Redesigning a minibinder against a Uma2 family endonuclease

The starting design is a helical minibinder of 64 residues that rests its second and third helices against a Uma2 family endonuclease from Myxococcota. All structures and binding outcomes here are computational predictions, computed rather than measured.

Target sequence: MPSAAASKFTEAEYLALERASDRKHEFVDGAIVAMAGARPPHNILAANVTAVLVLLARSRGCVTMSGDQRVHVPSTRLYAYPDVTVACGERRYNDDQPPSLLNPTLLVEVTSETTEDFDRGAKFLHYQAIASLREYLIVSHREPRVDHYRRMDDGQWLLTTRIGGGAVDLPVLGGGVALPEVYEGVALDEGA

Starting binder: MTEPEALLEEAESVKDEFDENEADIVRTAMKMLKKAMEDGDDGDDETMERVMRILRKLLRKVRR

Here is the predicted structure of the unmutated complex.
């Protein structure tokens, strides 16, 4: 549990600490939060999603990036490392060391026990401030479930949930992600 | 002793009073300060001052 009196830092302080750190931290509302070590179901899910998205993204002039790509949201001051990032067209980075991506097109978070509420709530609010973001996927570590948020032309977000099976259509990539492919090789009953 | 040395000594004395997340930040800042002290006049003065500011901020939480 983060302390109610957690220290607050500037972005410059976060970046300096992050460059010197042996592990990744996210910057949320002035707080520096260490990323927990991921359990095997999380890691397999992230790898499966990455593999599917790499193939879809190639056909649309898009690049898929791993969880080591930091994303920055200047308007909310967020720095995060989404589990999978897709950027279409010209990629824009800030001057950080290493650079942070400013214009992702599609983001994926695979949940964990400690992050699920954040991924579904406050983190998504930060991501909504990214003008380029068209789609956001939340992949459940508890059950075969994918929540898909798509930005509509009027700025509202459409939620579509698939549970158990089926596929999630990804308009920006011109294809879909099948739940059986995402969950291939994952032992969910041991990870819950 | 110098201000950086005094700050590092204080941080070492109270490092176990932080929660897991802040302890990781403190360890990182102490490493940065030790490195800056080793670099001496060849180091970046802004880096030294930034690290000392970070440590002072963290130490204020455990001082009484």
């Amino acid at each position: 549990m983060p302390s109610a009196a957690a220290s607050k830092f500037t972005e410059a302080e976060y970046l300096a600490l992050e460059r010197a750190s042996d592990r990744k931290h996210e910057f949320v509302d002035g707080a520096i939060v260490a990323m927990a070590g991921a359990r095997p179901p999380h890691n397999i899910l992230a790898a499966n999603v990455t593999a599917v998205l790499v193939l879809l993204a190639r056909s649309r002039g898009c690049v898929t990036m791993s969880g080591d790509q930091r994303v920055h949201v200047p308007s909310t001051r967020l720095y995060a490392y989404p589990d999978v990032t897709v950027a279409c067209g010209e990629r824009r980075y800030n001057d950080d060391q290493p650079p942070s991506l400013l214009n992702p097109t599609l983001l994926v978070e695979v949940t964990s026990e400690t992050t699920e509420d954040f991924d579904r709530g406050a983190k998504f609010l930060h991501y909504q401030a990214i003008a380029s973001l068209r789609e956001y996927l939340i992949v459940s570590h508890r059950e075969p479930r994918v929540d898909h948020y798509r930005r509509m032309d009027d700025g509202q977000w459409l939620l579509t949930t698939r549970i158990g099976g089926g596929a999630v259509d990804l308009p920006v990539l011109g294809g879909g992600v099948a739940l059986p492919e995402v969950y291939e090789g994952v032992a969910l009953d041991e990870g819950a | 002793m110098t201000e950086p040395e005094a700050l590092l000594e204080e941080a070492e004395s109270v490092k176990d009073e932080f929660d897991e997340n802040e302890a990781d930040i403190v360890r990182t800042a102490m490493k940065m300060l030790k490195k800056a002290m080793e670099d001496g006049d060849d180091g970046d003065d802004e880096t030294m001052e930034r690290v000392m500011r970070i440590l002072r901020k963290l130490l204020r939480k455990v001082r009484r």

From binder helix 2, I25, T28 and M32 gather around the target's L17 and nearby residues. Binder N21 hydrogen bonds to the target backbone at I32 and A34, D24 to the target's H25, and K31 to the target backbone at A20. From helix 3, binder I54 lies against the target's E13 and L17, and L58 against its F9. Binder R53 and K57 both form salt bridges with the target's E13.

Round 1. For the L58I variant, we'd expect weaker binding than for the starting design, which stays in place. Both side chains touch the target's F9 from helix 3, so the contacts alone don't explain the drop. Isoleucine branches closer to the backbone than leucine and may fit the aromatic ring less comfortably.

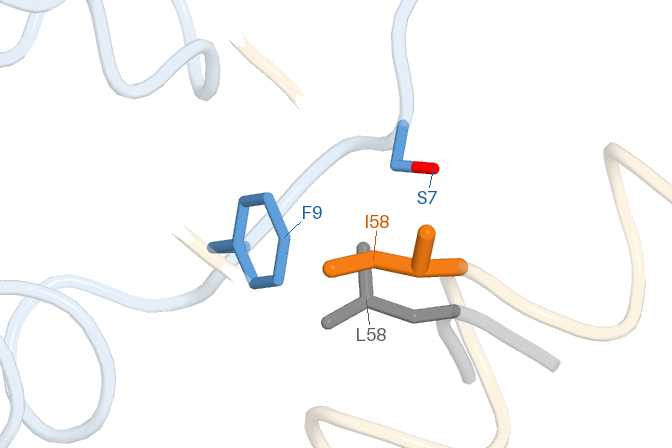
Binder replacement L58I beside the target's S7 and F9, with the old side chain gray, the new one orange and target residues blue. Each close-up shows one of several predicted models, with close polar atoms joined by dashes; a bond that most other predictions lack is treated as absent in the text.

Round 2. Carrying D19L and D24Q, the binder is predicted to engage the target less readily, and neither replacement is kept. Binder position 19 is in a loop and has no stable target contact either way. Q24 preserves the hydrogen bond to the target's H25 and still touches its R23, but brings no negative charge to that arginine. This could be the cost, though the paired change leaves it uncertain.

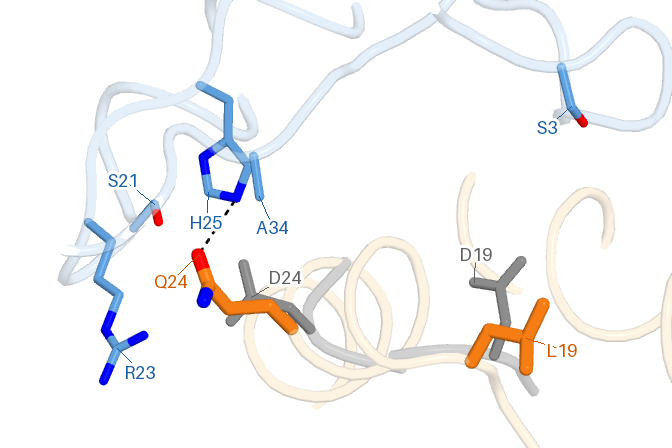
Binder replacements D24Q and D19L, with the target's S21, R23, H25 and A34.

Round 3. E20P with T28V is predicted to improve binding, and this becomes the best design so far. Binder V28 meets the same target residues as threonine did (L17, A20 and S21), with a methyl in place of a hydroxyl, which should suit that largely nonpolar patch. Position 20 makes no lasting target contact before or after, although proline could steady the start of helix 2. Either replacement may be responsible, and both go forward.

In this model, binder D24 forms a salt bridge with the target's R23, and R27 forms one with the target's D22. Binder E22 hydrogen bonds to the target's S7, and I25 reaches its F9.

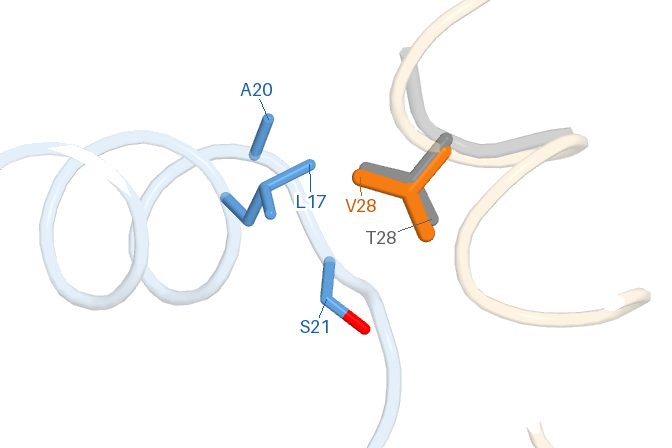
Binder replacement T28V with the target's L17, A20 and S21.

Round 4. With D24H, the modelled interaction is undermined, so aspartate stays. The histidine hydrogen bonds to the target's R23 and H25 and touches its A34, but the salt bridge to R23 is gone. Binder R27 also loses its bridge to the target's D22. A bulkier, mostly neutral ring seems a poor substitute for charge pairing here.

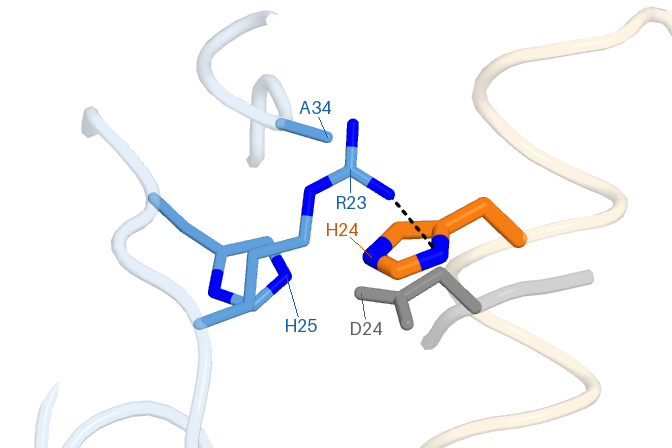
Binder replacement D24H with the target's R23, H25 and A34.

Round 5. Following M32Q and K61I, the binder is expected to bind much more weakly, and the pair is dropped. Binder M32 covers the target's A16, L17 and A20, whereas Q32 gives up A16 and hydrogen bonds to the L17 backbone. Binder I61 trades lysine's hydrogen bond to the target's A5 backbone for nonpolar contact with A5 and A6. A polar amide on a greasy patch is a plausible culprit, but the lost lysine bond may also count.

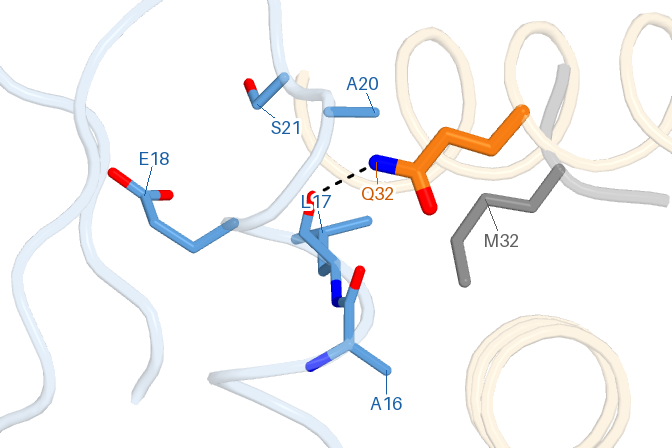
Binder replacement M32Q with the target's A16, L17, A20 and S21.

Round 6. For I54K, we'd expect far weaker binding than for the best design so far, and isoleucine stays. Binder I54 sits against the target's E13 and L17, but the lysine variant cannot be placed reliably on the target. Although the nearby glutamate might seem to invite a positive charge, that charge would probably be crowded against the nonpolar L17.

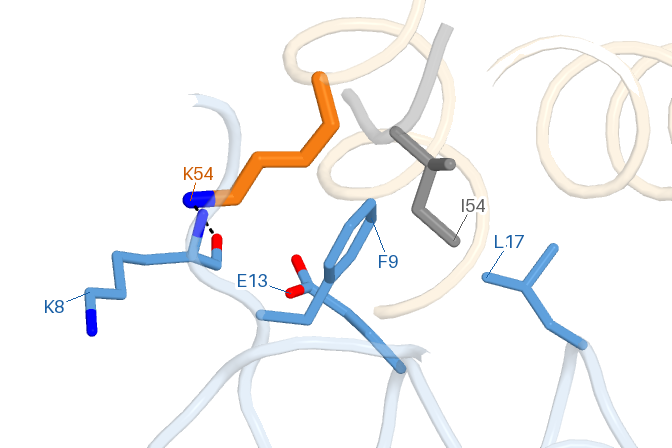
Binder replacement I54K with the target's K8, F9, E13 and L17.

Round 7. Given L58F, the binder is predicted to take hold much less readily, so leucine is retained. No trustworthy arrangement of the complex emerges, leaving no new contacts to inspect. The space next to the target's F9 may be too tight for a second ring. Together with round 1, this suggests that shape matters as well as hydrophobicity.

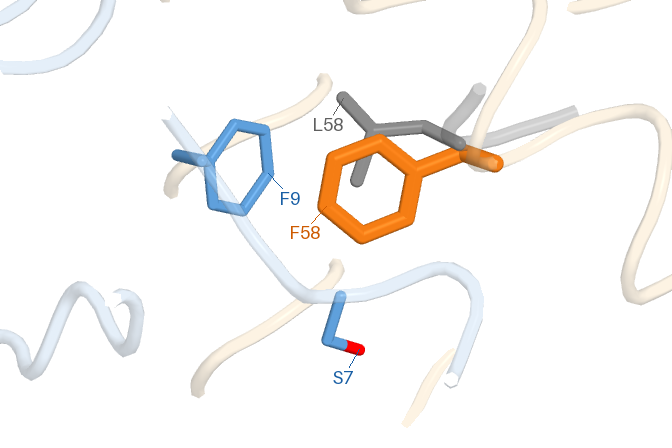
Binder replacement L58F with the target's S7 and F9.

Round 8. I54A is expected to impair binding and is not kept. The alanine touches the target's F9 but loses isoleucine's contacts with E13 and L17. Binder V51 now meets the target's L17, while I25 loses that residue and M32 loses the target's A16. A methyl group seems too small to fill the site, and the rearrangement around it apparently fails to compensate.

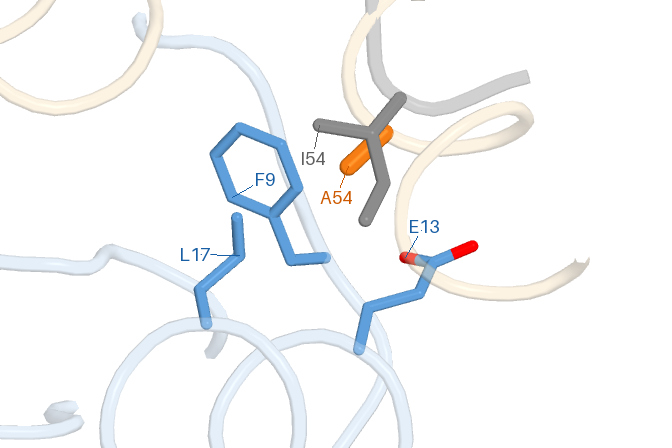
Binder replacement I54A with the target's F9, E13 and L17.

Round 9. With E22R and I54R, the computed interaction is badly undermined, and both are discarded. The complex has no dependable model. The replacements remove the binder glutamate that bonds to the target's S7 and the isoleucine that covers its E13 and L17. R54 echoes the long, charged side chain of round 6, though E22R may add its own penalty.

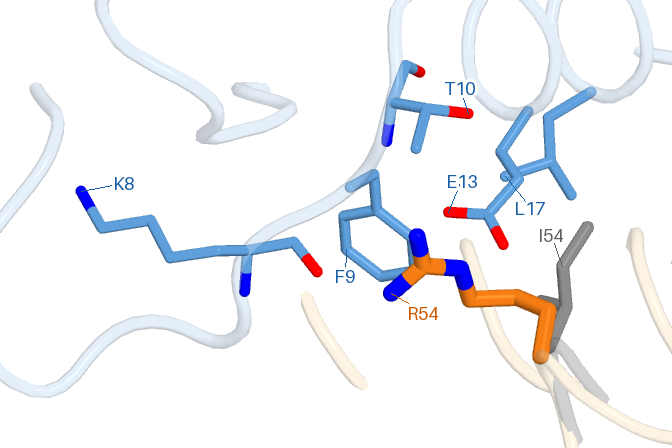
Binder replacement I54R, laid onto the earlier design's pose, with the target's F9, T10, E13 and L17.

Round 10. Following V28M and M32I, predicted binding is weaker, so the best design so far stands. Binder M28 touches the target's S21 and D22, leaving the L17 and A20 that valine covers. Binder I32 keeps those two but falls short of the target's A16, and binder I25 also loses L17. Both sites remain hydrophobic, so the likely problem is poorer coverage of the target helix.

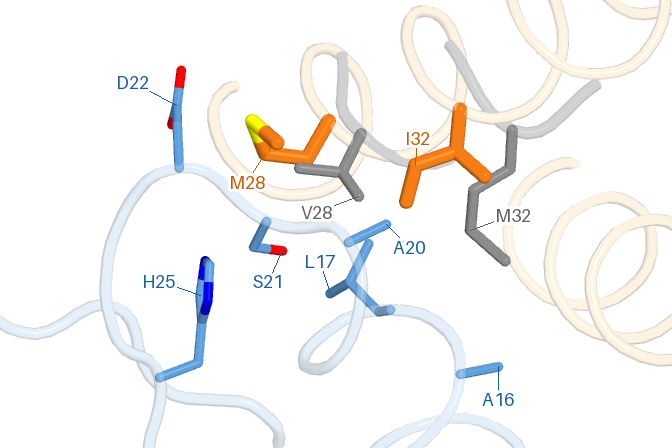
Binder replacements V28M and M32I with the target's A16, L17, A20, S21 and D22.

Round 11. For the variant with I25V and R27E, we'd expect weaker binding than for the best design so far, and neither is adopted. The shorter binder V25 still meets the target's L17 and I32 but no longer its F9. Binder E27 loses arginine's salt bridge to the target's D22 and may be repelled by it. Binder K31 picks up a bridge to that aspartate, apparently without making up for the combined changes.

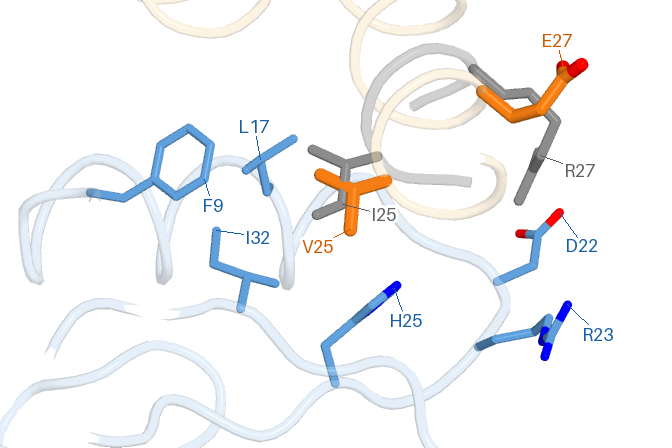
Binder replacements I25V and R27E with the target's F9, L17, D22 and I32.

Round 12. Carrying E22W and R27N, the binder is predicted to bind far less readily, and both are set aside. Neither new side chain holds a target contact, so the hydrogen bonding to the target's S7 and the salt bridge to its D22 disappear. The binder also shifts, and its K57 loses the target's K8 backbone. These polar links may help position it, although the tryptophan's bulk could also be disruptive.

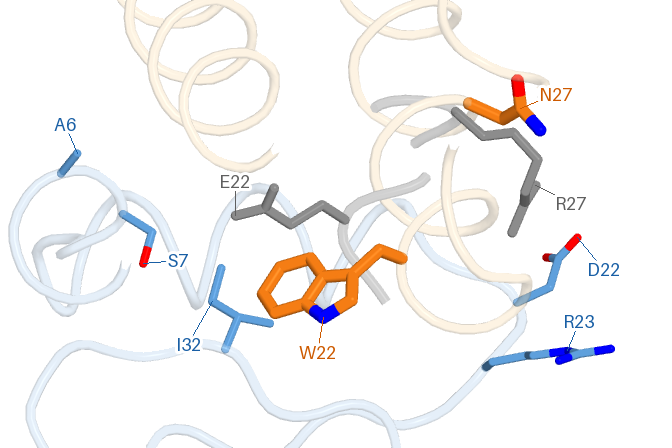
Binder replacements E22W and R27N with the target's A6, S7, D22 and R23.

Round 13. D24P is predicted to impair binding severely, and aspartate remains. The variant yields no credible docked structure. Proline can reproduce neither the salt bridge to the target's R23 nor the hydrogen bond to its H25. Lacking a backbone NH, it may also distort binder helix 2.

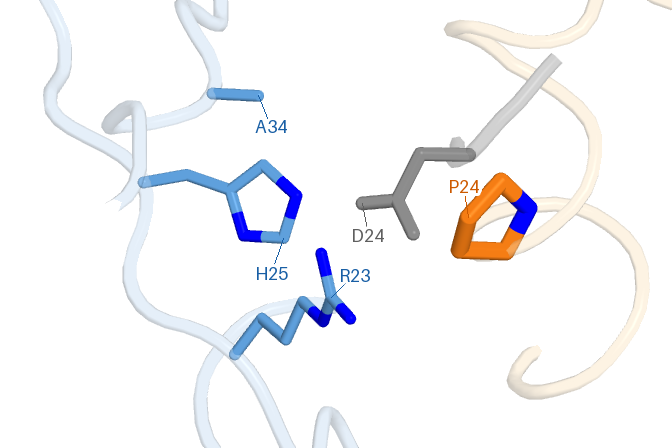
Binder replacement D24P with the target's R23, H25 and A34.

Round 14. With I25F and K31Q, the predicted interaction is greatly undermined, so neither goes forward. The binder's placement becomes too uncertain to read contacts from. Its I25 fits among the target's F9, L17 and I32, where a phenyl ring might be too large. Glutamine could also disturb binder K31's hydrogen bond to the target's A20 backbone, and the two effects can't be separated.

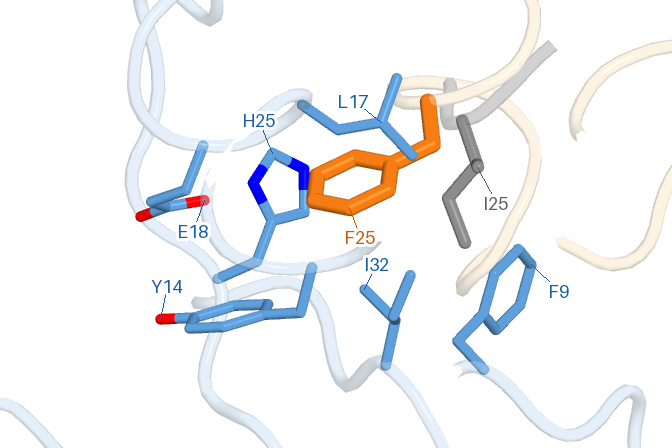
Binder replacement I25F with the target's F9, Y14, L17, H25 and I32.

Round 15. Following D24E and R27L, the binder is expected to bind more weakly, and the pair is dropped. Binder E24 keeps both the salt bridge to the target's R23 and the hydrogen bond to its H25. Binder L27 makes no lasting contact, forfeiting the bridge to the target's D22. That loss is the more visible explanation, but glutamate's extra length could also strain the fit.

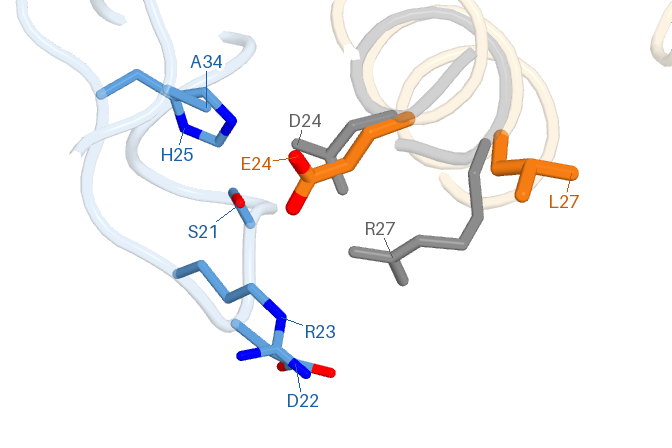
Binder replacements D24E and R27L with the target's D22, R23, H25 and A34.

Round 16. For V28K with I54Y, we'd expect far weaker binding than for the best design so far, which is retained. No reliable complex is obtained. Binder V28 and I54 both touch the target's L17, and the replacements bring a charge to one site and a large ring to the other. Either could spoil the close nonpolar fit.

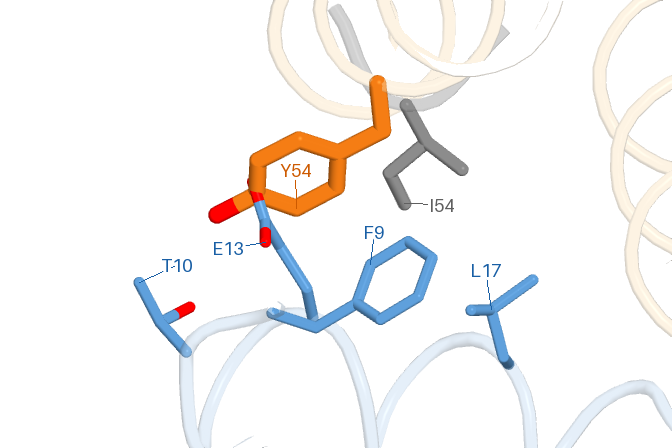
Binder replacement I54Y, laid onto the earlier design's pose, with the target's F9, T10, E13 and L17.

Round 17. Given D24A, the binder is predicted to bind much less readily, and aspartate again stays. There is no convincing bound arrangement. Alanine suits helices well, so this result points to the missing side chain interactions with the target's R23 and H25. Glutamine and histidine, which can still hydrogen bond there, appear to cost less.

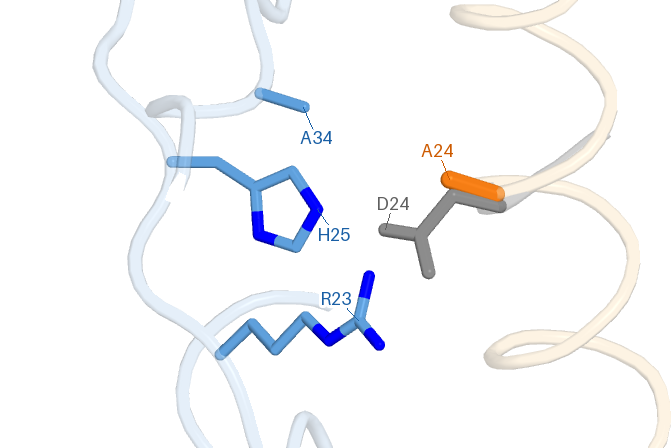
Binder replacement D24A with the target's R23, H25 and A34.

Round 18. R53G is expected to improve binding and is kept. Binder R53 bridges to the target's E13 in the starting design but has no stable contact in the best design so far, and glycine only grazes E13. Binder R50 now also lies against the target's A12 and A16, and I54 reaches its F9. Removing a long side chain may let helix 3 settle more favorably. Meanwhile, binder E22 loses the target's S7 and I25 loses its F9, so those contacts appear dispensable.

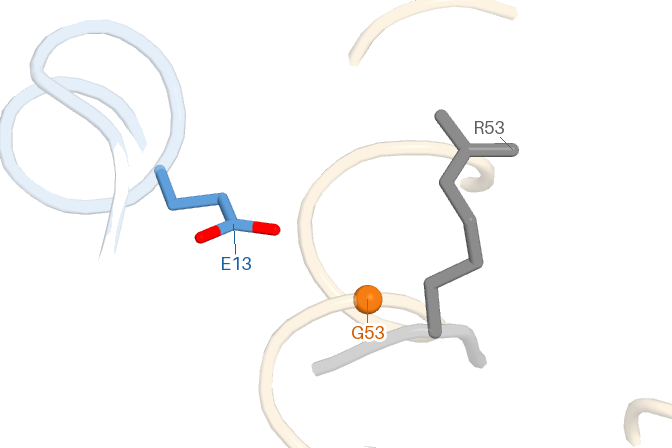
Binder replacement R53G beside the target's E13.

The best design overall carries E20P, T28V and R53G. It is predicted to bind better than the starting design, and its interface is modelled with confidence.

Final binder: MTEPEALLEEAESVKDEFDPNEADIVRVAMKMLKKAMEDGDDGDDETMERVMGILRKLLRKVRR

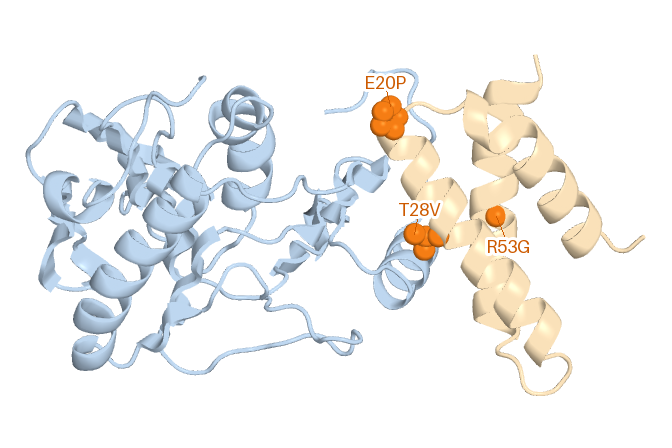
The final complex, with the target pale blue, the binder pale orange and the side chains that differ from the start as orange spheres.

For this target, the predictions favor closely fitted aliphatic side chains over its F9, A16, L17, A20 and I32. On the binder, that means I25, V28, M32, I54 and L58. The evidence is most direct at 54, where lysine and alanine each do worse, and at 58, where isoleucine and phenylalanine do. The other three positions change only alongside a second replacement, so their preferences are less certain.

Around that patch, the predictions favor a short acid at binder 24 for the target's R23 and H25, and probably arginine at 27 for the target's D22. The final model also keeps binder N21, K31 and K57 hydrogen bonded to the target backbone, with K57 pairing with the target's E13. At binder 53, glycine is preferred to arginine. The changes to avoid are charges or large rings in the nonpolar patch, too small a side chain at 54, and the loss of the acid at 24.